# Shaping a nanobody against a RelE/ParE family toxin

The target is a bacterial type II toxin-antitoxin system toxin of the RelE/ParE family: MTIALSPQARQDLRQLYQQIAQDDPEAADRVLARTVEVIGMLASGGVEGREVHLADGRQVRTWPVPPYRIYYRKTAEVFQVVRVYHQARRSIER

The starting binder is a 122-residue nanobody: QVQLQESGGGLVQAGGSLRLSCAASGTGTIFPYMGWYRQAPGKERELVAGIWLGGDTNYADSVKGRFTISRDNAKNTVYLQMNSLKPEDTAVYYCAVEYFDIRRFEISDLYWGQGTQVTVSS

The predicted pose of the binder on its target:
């Protein structure tokens, strides 16, 4: 199974990493590493996130990685992270 | 460029102990996952133990209670403490890592070390 970050998800993660790393570079590394671990767990198929619709109508699944959530789609061949969004900010769900 | 340096293998009598080490390095890289795998002659490579940066671990059933995986995050080094060794533990042991390139925000496939021989005599 191929794991991919969409262009927007990559930008989301970069912004999150930079915000945390300003004050605590080790915490920023841990958040990224936890994100990779969660992606691997979801891609393995042992658990699945709940289904939601994004504001733009796309149907995706979501899973928390505090302080944010990942939004992803999964097929037999590809696991794609669609967005990474901070829970305390404006919701991107319908 | 990611590099792995493995050490700690060798010959030991049954019931003995060994500690394997693997130091990972790479500019602009974090290592979310580090693991130990082994391959005995004529067999497929199998997971022995894995550890995530946050501390979560997993073990093959055949080594639970005898082997302990740990990591030093400051040194990007993973260790495998192997106690109560048996002749069936004889294999080439490989370090493998998943890494994240923080410049490109990309996740790697597993990257493998060269392997170190562990031989357990009866």
């Amino acid at each position: 199974m191929t794991i991919a970050l969409s262009p927007q998800a990559r930008q989301d993660l970069r912004q999150l990493y930079q915000q945390i790393a300003q004050d605590d570079p080790e915490a920023a590394d841990r958040v990224l590493a936890r994100t990779v671990e969660v992606i691997g767990m979801l891609a393995s198929g042992g658990v699945e996130g709940r289904e939601v619709h994004l504001a733009d109508g796309r149907q995706v699944r979501t899973w928390p990685v505090p302080p944010y959530r990942i939004y992803y789609r999964k097929t037999a061949e590809v696991f794609q992270v669609v967005r990474v969004y901070h829970q305390a900010r404006r919701s991107i769900e319908r | 460029q990611v590099q792995l340096q493995e050490s700690g293998g060798g010959l030991v009598q049954a019931g003995g102990s060994l500690r394997l080490s693997c130091a990972a390095s790479g500019t602009g890289t974090i290592f979310p996952y580090m693991g130990w795998y082994r391959q005995a002659p004529g067999k497929e490579r199998e997971l022995v133990a894995g550890i995530w940066l946050g501390g979560d671990t997993n073990y093959a059933d055949s080594v639970k209670g005898r082997f302990t995986i740990s990591r030093d995050n400051a040194k990007n080094t993973v260790y495998l403490q192997m106690n109560s060794l048996k002749p069936e533990d004889t294999a080439v042991y490989y370090c493998a890592v998943e890494y994240f390139d923080i410049r490109r925000f990309e996740i790697s496939d597993l990257y493998w070390g060269q392997g170190t021989q562990v031989t357990v005599s009866s």

The site spans helices and a neighboring N-terminal strand. At the start, binder CDR1 lies against target D29, L32, A33 and V36, and CDR2 against target R30, A33 and E37. CDR3 reaches across target L32 and V36 to R10, L13, R14 and Y17. Numbering is sequential along each chain, with no antibody scheme.

Nothing here is measured: every structure and every effect on binding is a model's prediction. Each design makes its swaps on the template, the best binder so far.

## The loops against the helices

Problem: What happens when CDR3 takes F100N and F105H?

Solution: The design underperforms badly in silico, with no reliable pose. In the template, binder F100 rests on target L32 and V36, while binder F105 covers target R10, L13, R14, Y17 and L32. Smaller polar groups probably make poor substitutes for these oily rings.

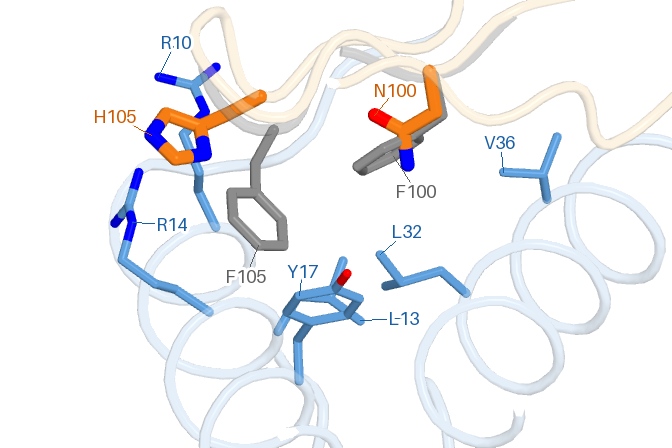
F100N and F105H overlaid on the template pose near target L13, Y17, L32 and V36, with old side chains gray, new ones orange and target residues blue. Only one of the repeated predictions is pictured each time, with dashes for its possible hydrogen bonds; the text goes by what most predictions agree on, which may be fewer bonds.

Problem: How do P32I in CDR1 and L53K in CDR2 fare?

Solution: Predicted binding is stronger, and this becomes the template. The pose shifts: binder position 32 keeps target V36 but leaves A33, and position 53 trades target R30 and A33 for E37. Binder I30 moves onto target V36, and binder W52 leaves target E37 for G40 and S44. The new seating may matter more than either side chain.

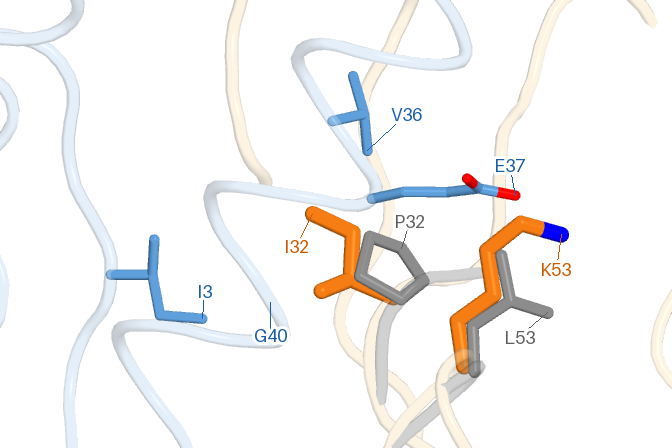
P32I and L53K near target V36, E37 and G40, with the old binder overlaid on the new pose.

## Where strand and helices meet

Problem: What do F105L and I107N do in CDR3?

Solution: They rank far lower, and the binder has no dependable placement. In the template, binder I107 now lies on target I3 and L5. Asparagine is a poor chemical match for those greasy strand residues, and leucine may cover less of the helix than binder F105.

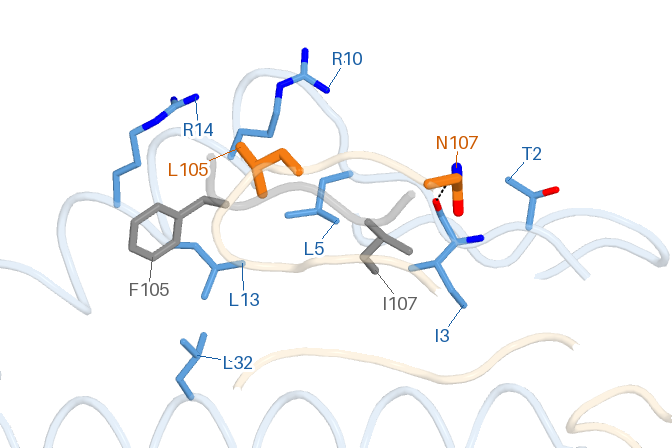
F105L and I107N near target I3, L5, R10, L13 and R14.

Problem: What comes of combining W52Y, E98P and R104Y?

Solution: Predicted binding is much weaker, and the pose is uncertain. Binder W52 spans target I3, G40, A43 and S44 in the template, whereas binder E98 and R104 only graze the toxin. Shrinking the ring is one suspect, but proline could also distort CDR3.

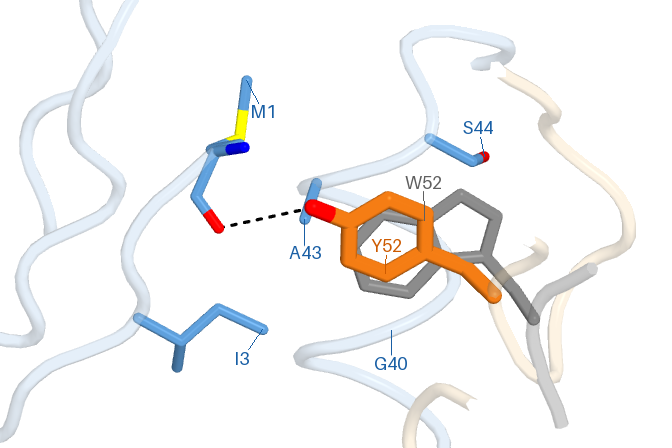
W52Y near target I3, G40, A43 and S44.

Problem: How does the binder respond to I32Q with I107M?

Solution: It ranks much lower, with no settled pose. The template's isoleucines sit on nonpolar patches, binder I32 on target V36 and binder I107 on target I3 and L5. Polar glutamine and flexible methionine may fit these less snugly.

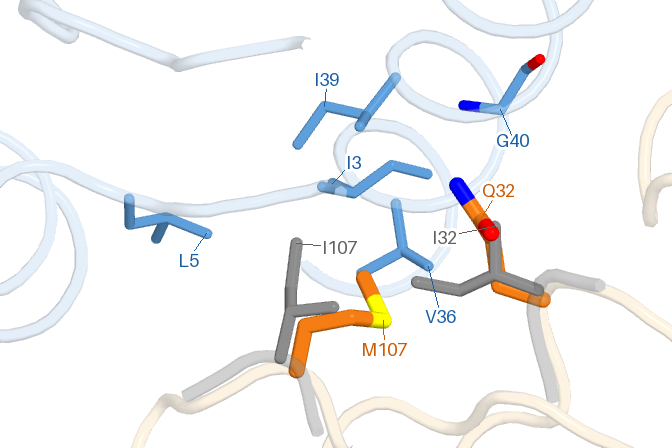
I32Q and I107M near target I3, L5 and V36.

Problem: What follows from T29S in CDR1 and E98K in CDR3?

Solution: The pair outperforms the template in silico and replaces it. Binder E98 only brushed the target's N-terminus, but lysine, a hydrogen-bond donor, bonds to the backbone of target M1. Binder I32 adds target I39 and G40, and binder I30 regains target L32, though binder I107 leaves target L5. Position 29 has no lasting contact before or after, so lysine is the likelier contributor.

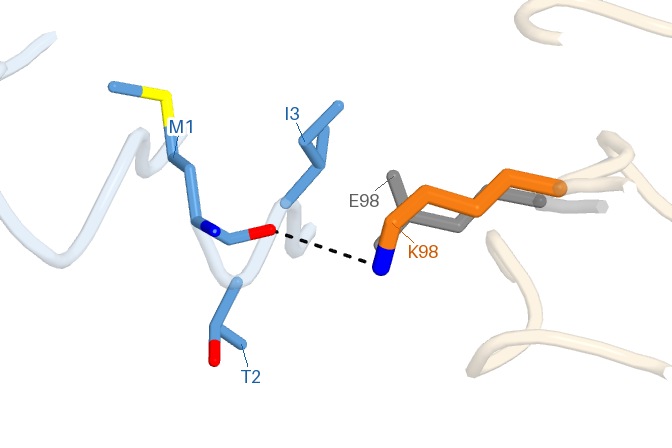
E98K near target M1, T2 and I3.

Problem: Where do D56K in CDR2 and F100V in CDR3 lead?

Solution: They are predicted to impair binding severely, and no trustworthy pose emerges. Binder D56 hydrogen-bonds to target S44 and the G46 backbone in the template, and binder F100 covers target L13, L32 and V36. Lysine may be awkward in the first spot, or valine too short for the second.

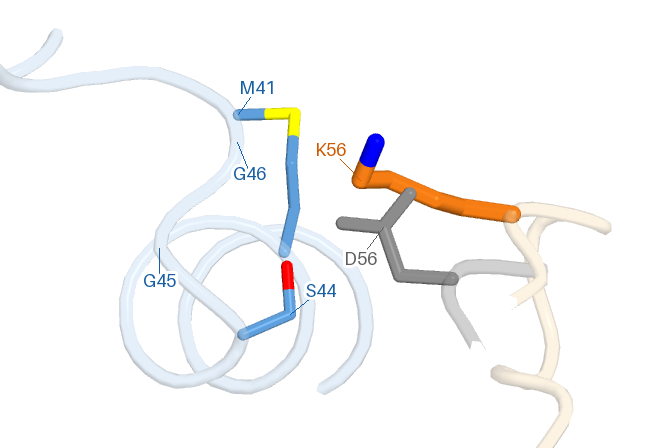
D56K near target M41, S44 and G46.

## The N-terminus and the central patch

Problem: What is the effect of I32V with K98L?

Solution: The design falls far down the ranking. Binder V32, one carbon shorter, keeps target V36 but no longer reaches I39 or G40. Binder L98 cannot donate a side-chain hydrogen bond to target M1 and only skims target I3. Either loss could matter.

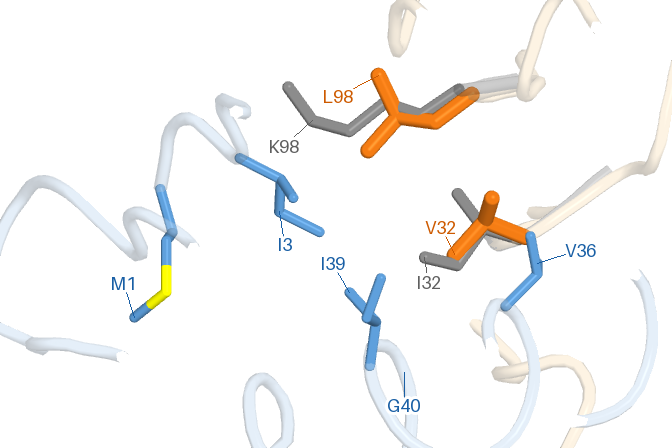
I32V and K98L near target M1, I3, V36, I39 and G40.

Problem: How do K98T and F100Y compare with the template?

Solution: They underperform it by a wide margin in silico. Binder T98 loses the bond to target M1, probably for lack of reach. Binder Y100 keeps target V36 but leaves L13 and L32. CDR1 also loosens, with binder I30 leaving target L32 and binder I32 leaving target I39 and G40.

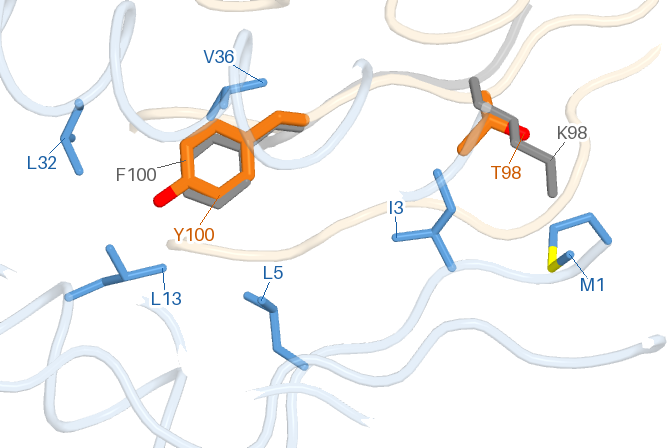
K98T and F100Y near target M1, L13, L32 and V36.

Problem: What if CDR3 carries F105M and I107S?

Solution: Predicted binding is far weaker. Binder M105 keeps the ring's partners, adds target L32 and bonds through its backbone to target R10. Binder S107 stays on target I3 and bonds to its backbone. The new bonds evidently do not compensate, perhaps because binder I32 leaves target I39 and G40, and binder F100 leaves target L13.

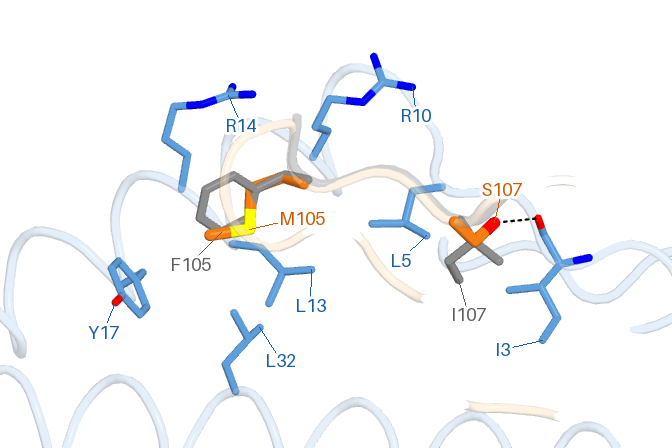
F105M and I107S near target I3, R10, L13, R14 and Y17.

Problem: What does pairing K98F with I107M bring?

Solution: This design ranks much lower. Binder M107 keeps target I3 and adds L5, but binder F98 only brushes target M1, with no hydrogen bond. The CDR1 contacts that arrived alongside lysine disappear again, suggesting that the two may be linked.

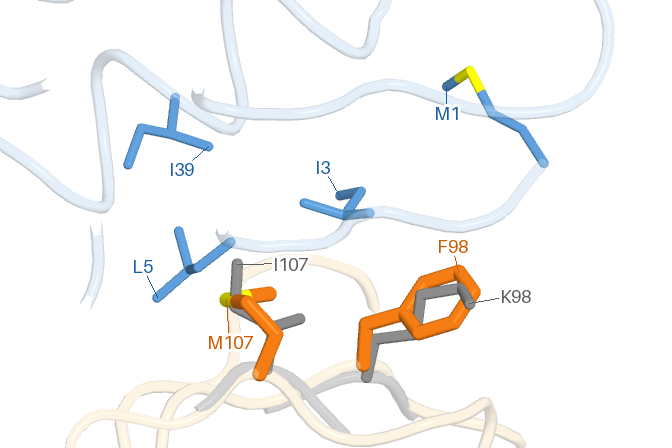
K98F and I107M near target M1, I3 and L5.

## CDR2 and the edges of the site

Problem: How does the combination of W52A, I102L and E106V do?

Solution: It underperforms heavily in silico, and its pose is unresolved. Alanine removes the broad ring lying across target I3, G40, A43 and S44. Valine cannot make binder E106's salt bridge to target R10, and leucine reshapes the side chain facing target L32. Their separate effects are unknown.

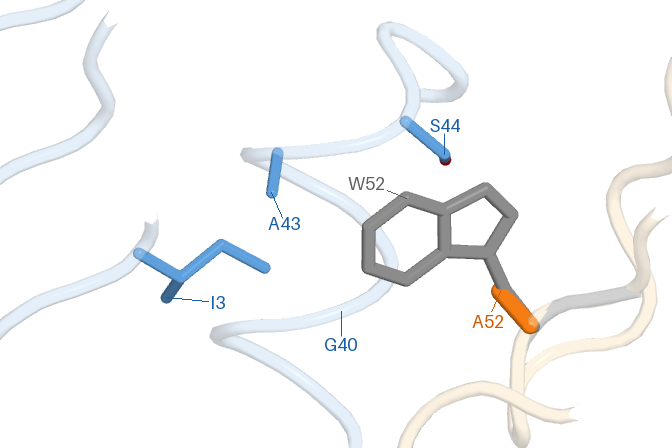
W52A overlaid on the template pose near target I3, G40, A43 and S44.

Problem: What happens when CDR2 takes K53L, D56I and N58D?

Solution: The swaps are predicted to improve binding, making this the template. Binder L53 keeps target E37 and adds V36, so a positive charge seems unnecessary there. Binder I56 gives up aspartate's hydrogen bonds and lies against target M41 and S44. Binder I107 regains target L5, while position 58 still makes no stable contact. Added nonpolar packing plausibly outweighs the lost bonds.

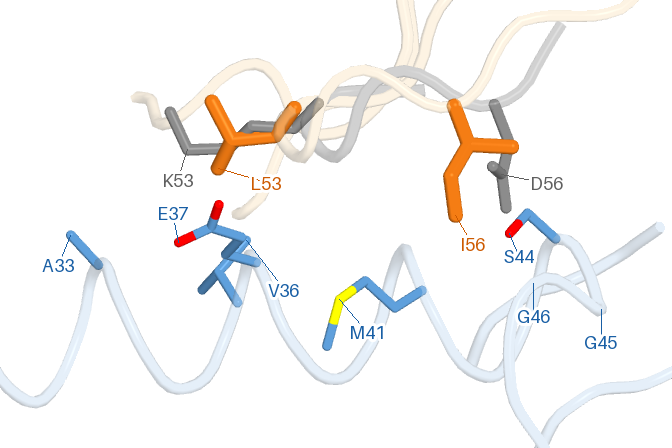
K53L and D56I near target V36, E37, M41 and S44.

Problem: What results from I56V, E106W and I107A?

Solution: Predicted binding weakens sharply. The shorter binder V56 loses target M41, and binder A107 loses target L5. Binder W106 forfeits the salt bridge to target R10 without finding a lasting partner. CDR1 also slips off target L32, I39 and G40, so the cost may be shared.

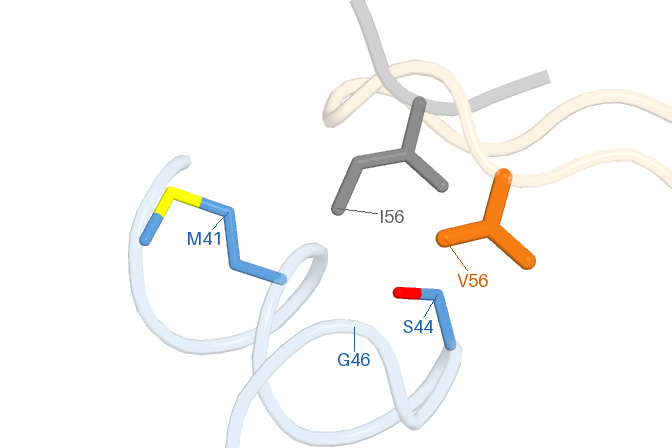
I56V near target M41, S44 and G46.

## CDR1, CDR3 and the helical face

Problem: How do I30P and D109S affect the design?

Solution: It ranks far below the template. Binder P30 keeps target V36 but trades L32 for A33, and binder S109 loses a faint touch on target T2. In CDR2, W52 leaves target G40 and I56 leaves target M41. Proline's rigid backbone may tilt the binder.

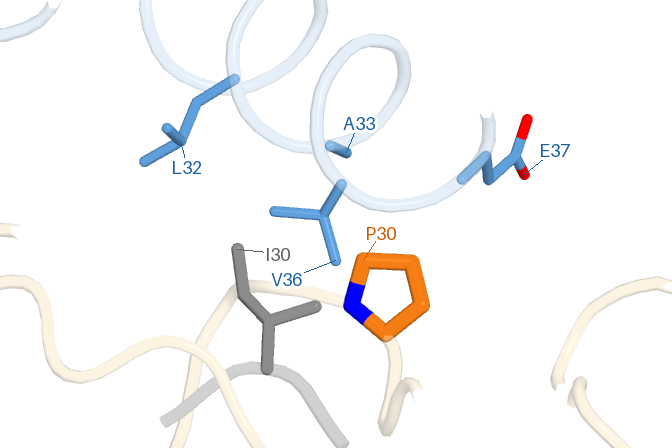
I30P near target L32, A33 and V36.

Problem: What do F100Y and R104K do together?

Solution: They are predicted to impair binding greatly. Binder Y100 keeps target L13, L32 and V36, and binder K104 gains a backbone hydrogen bond to target R10, so local contacts do not explain the drop. CDR1 again loses target L32, I39 and G40. As in the earlier F100Y design, a hydroxyl on this nonpolar patch may disturb the fit.

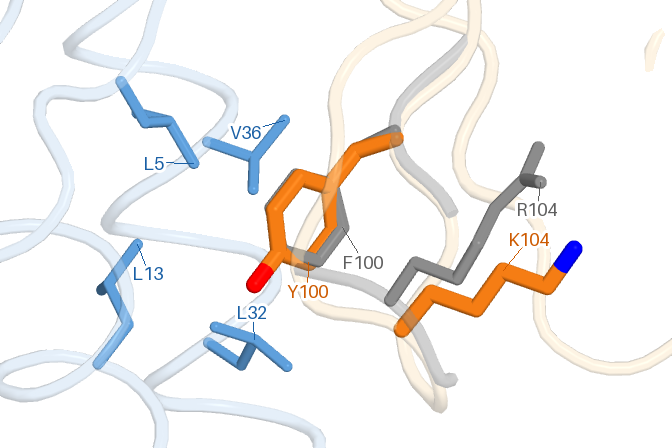
F100Y and R104K, with target L5, L13, L32 and V36.

## What this target wants

The best design is the template from K53L, D56I and N58D: QVQLQESGGGLVQAGGSLRLSCAASGTGSIFIYMGWYRQAPGKERELVAGIWLGGITDYADSVKGRFTISRDNAKNTVYLQMNSLKPEDTAVYYCAVKYFDIRRFEISDLYWGQGTQVTVSS

It ranks far above the start and has a confidently modelled interface. It carries T29S, P32I, D56I, N58D and E98K, with position 53 back to leucine.

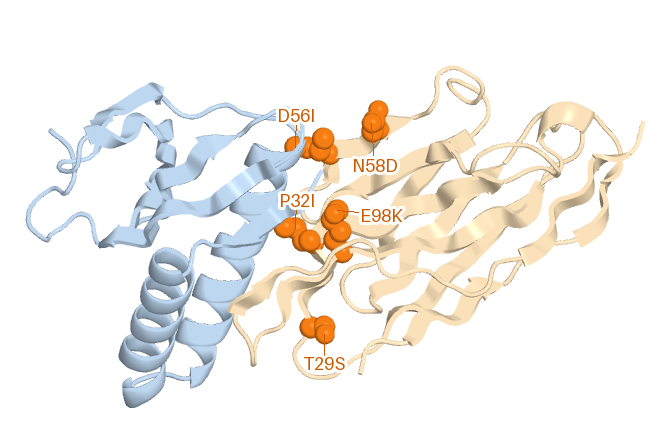
The final complex, with the target pale blue, the binder pale orange and side chains that differ from the start as orange spheres.

Every design combines swaps, so single-position preferences are inferences. The predictions favor a broad hydrophobic face. Binder I30, I32, L53, F100 and I102 cover the helical patch around target L32 and V36, with binder I32 extending to target I39 and G40. Large aromatics suit binder positions 52 and 105: tryptophan over target G40 and A43, and phenylalanine over target L13 and Y17. Isoleucine suits binder position 56 against target M41, and position 107 against target I3 and L5.

At the edges, the favored polar contacts are binder K98 to the target M1 backbone and binder E106 to target R10. The predictions argue against shrinking the hydrophobic side chains or making them polar, against tyrosine at 100 or proline at 30, and against gaining hydrogen bonds at the expense of CDR1's packing on the helix.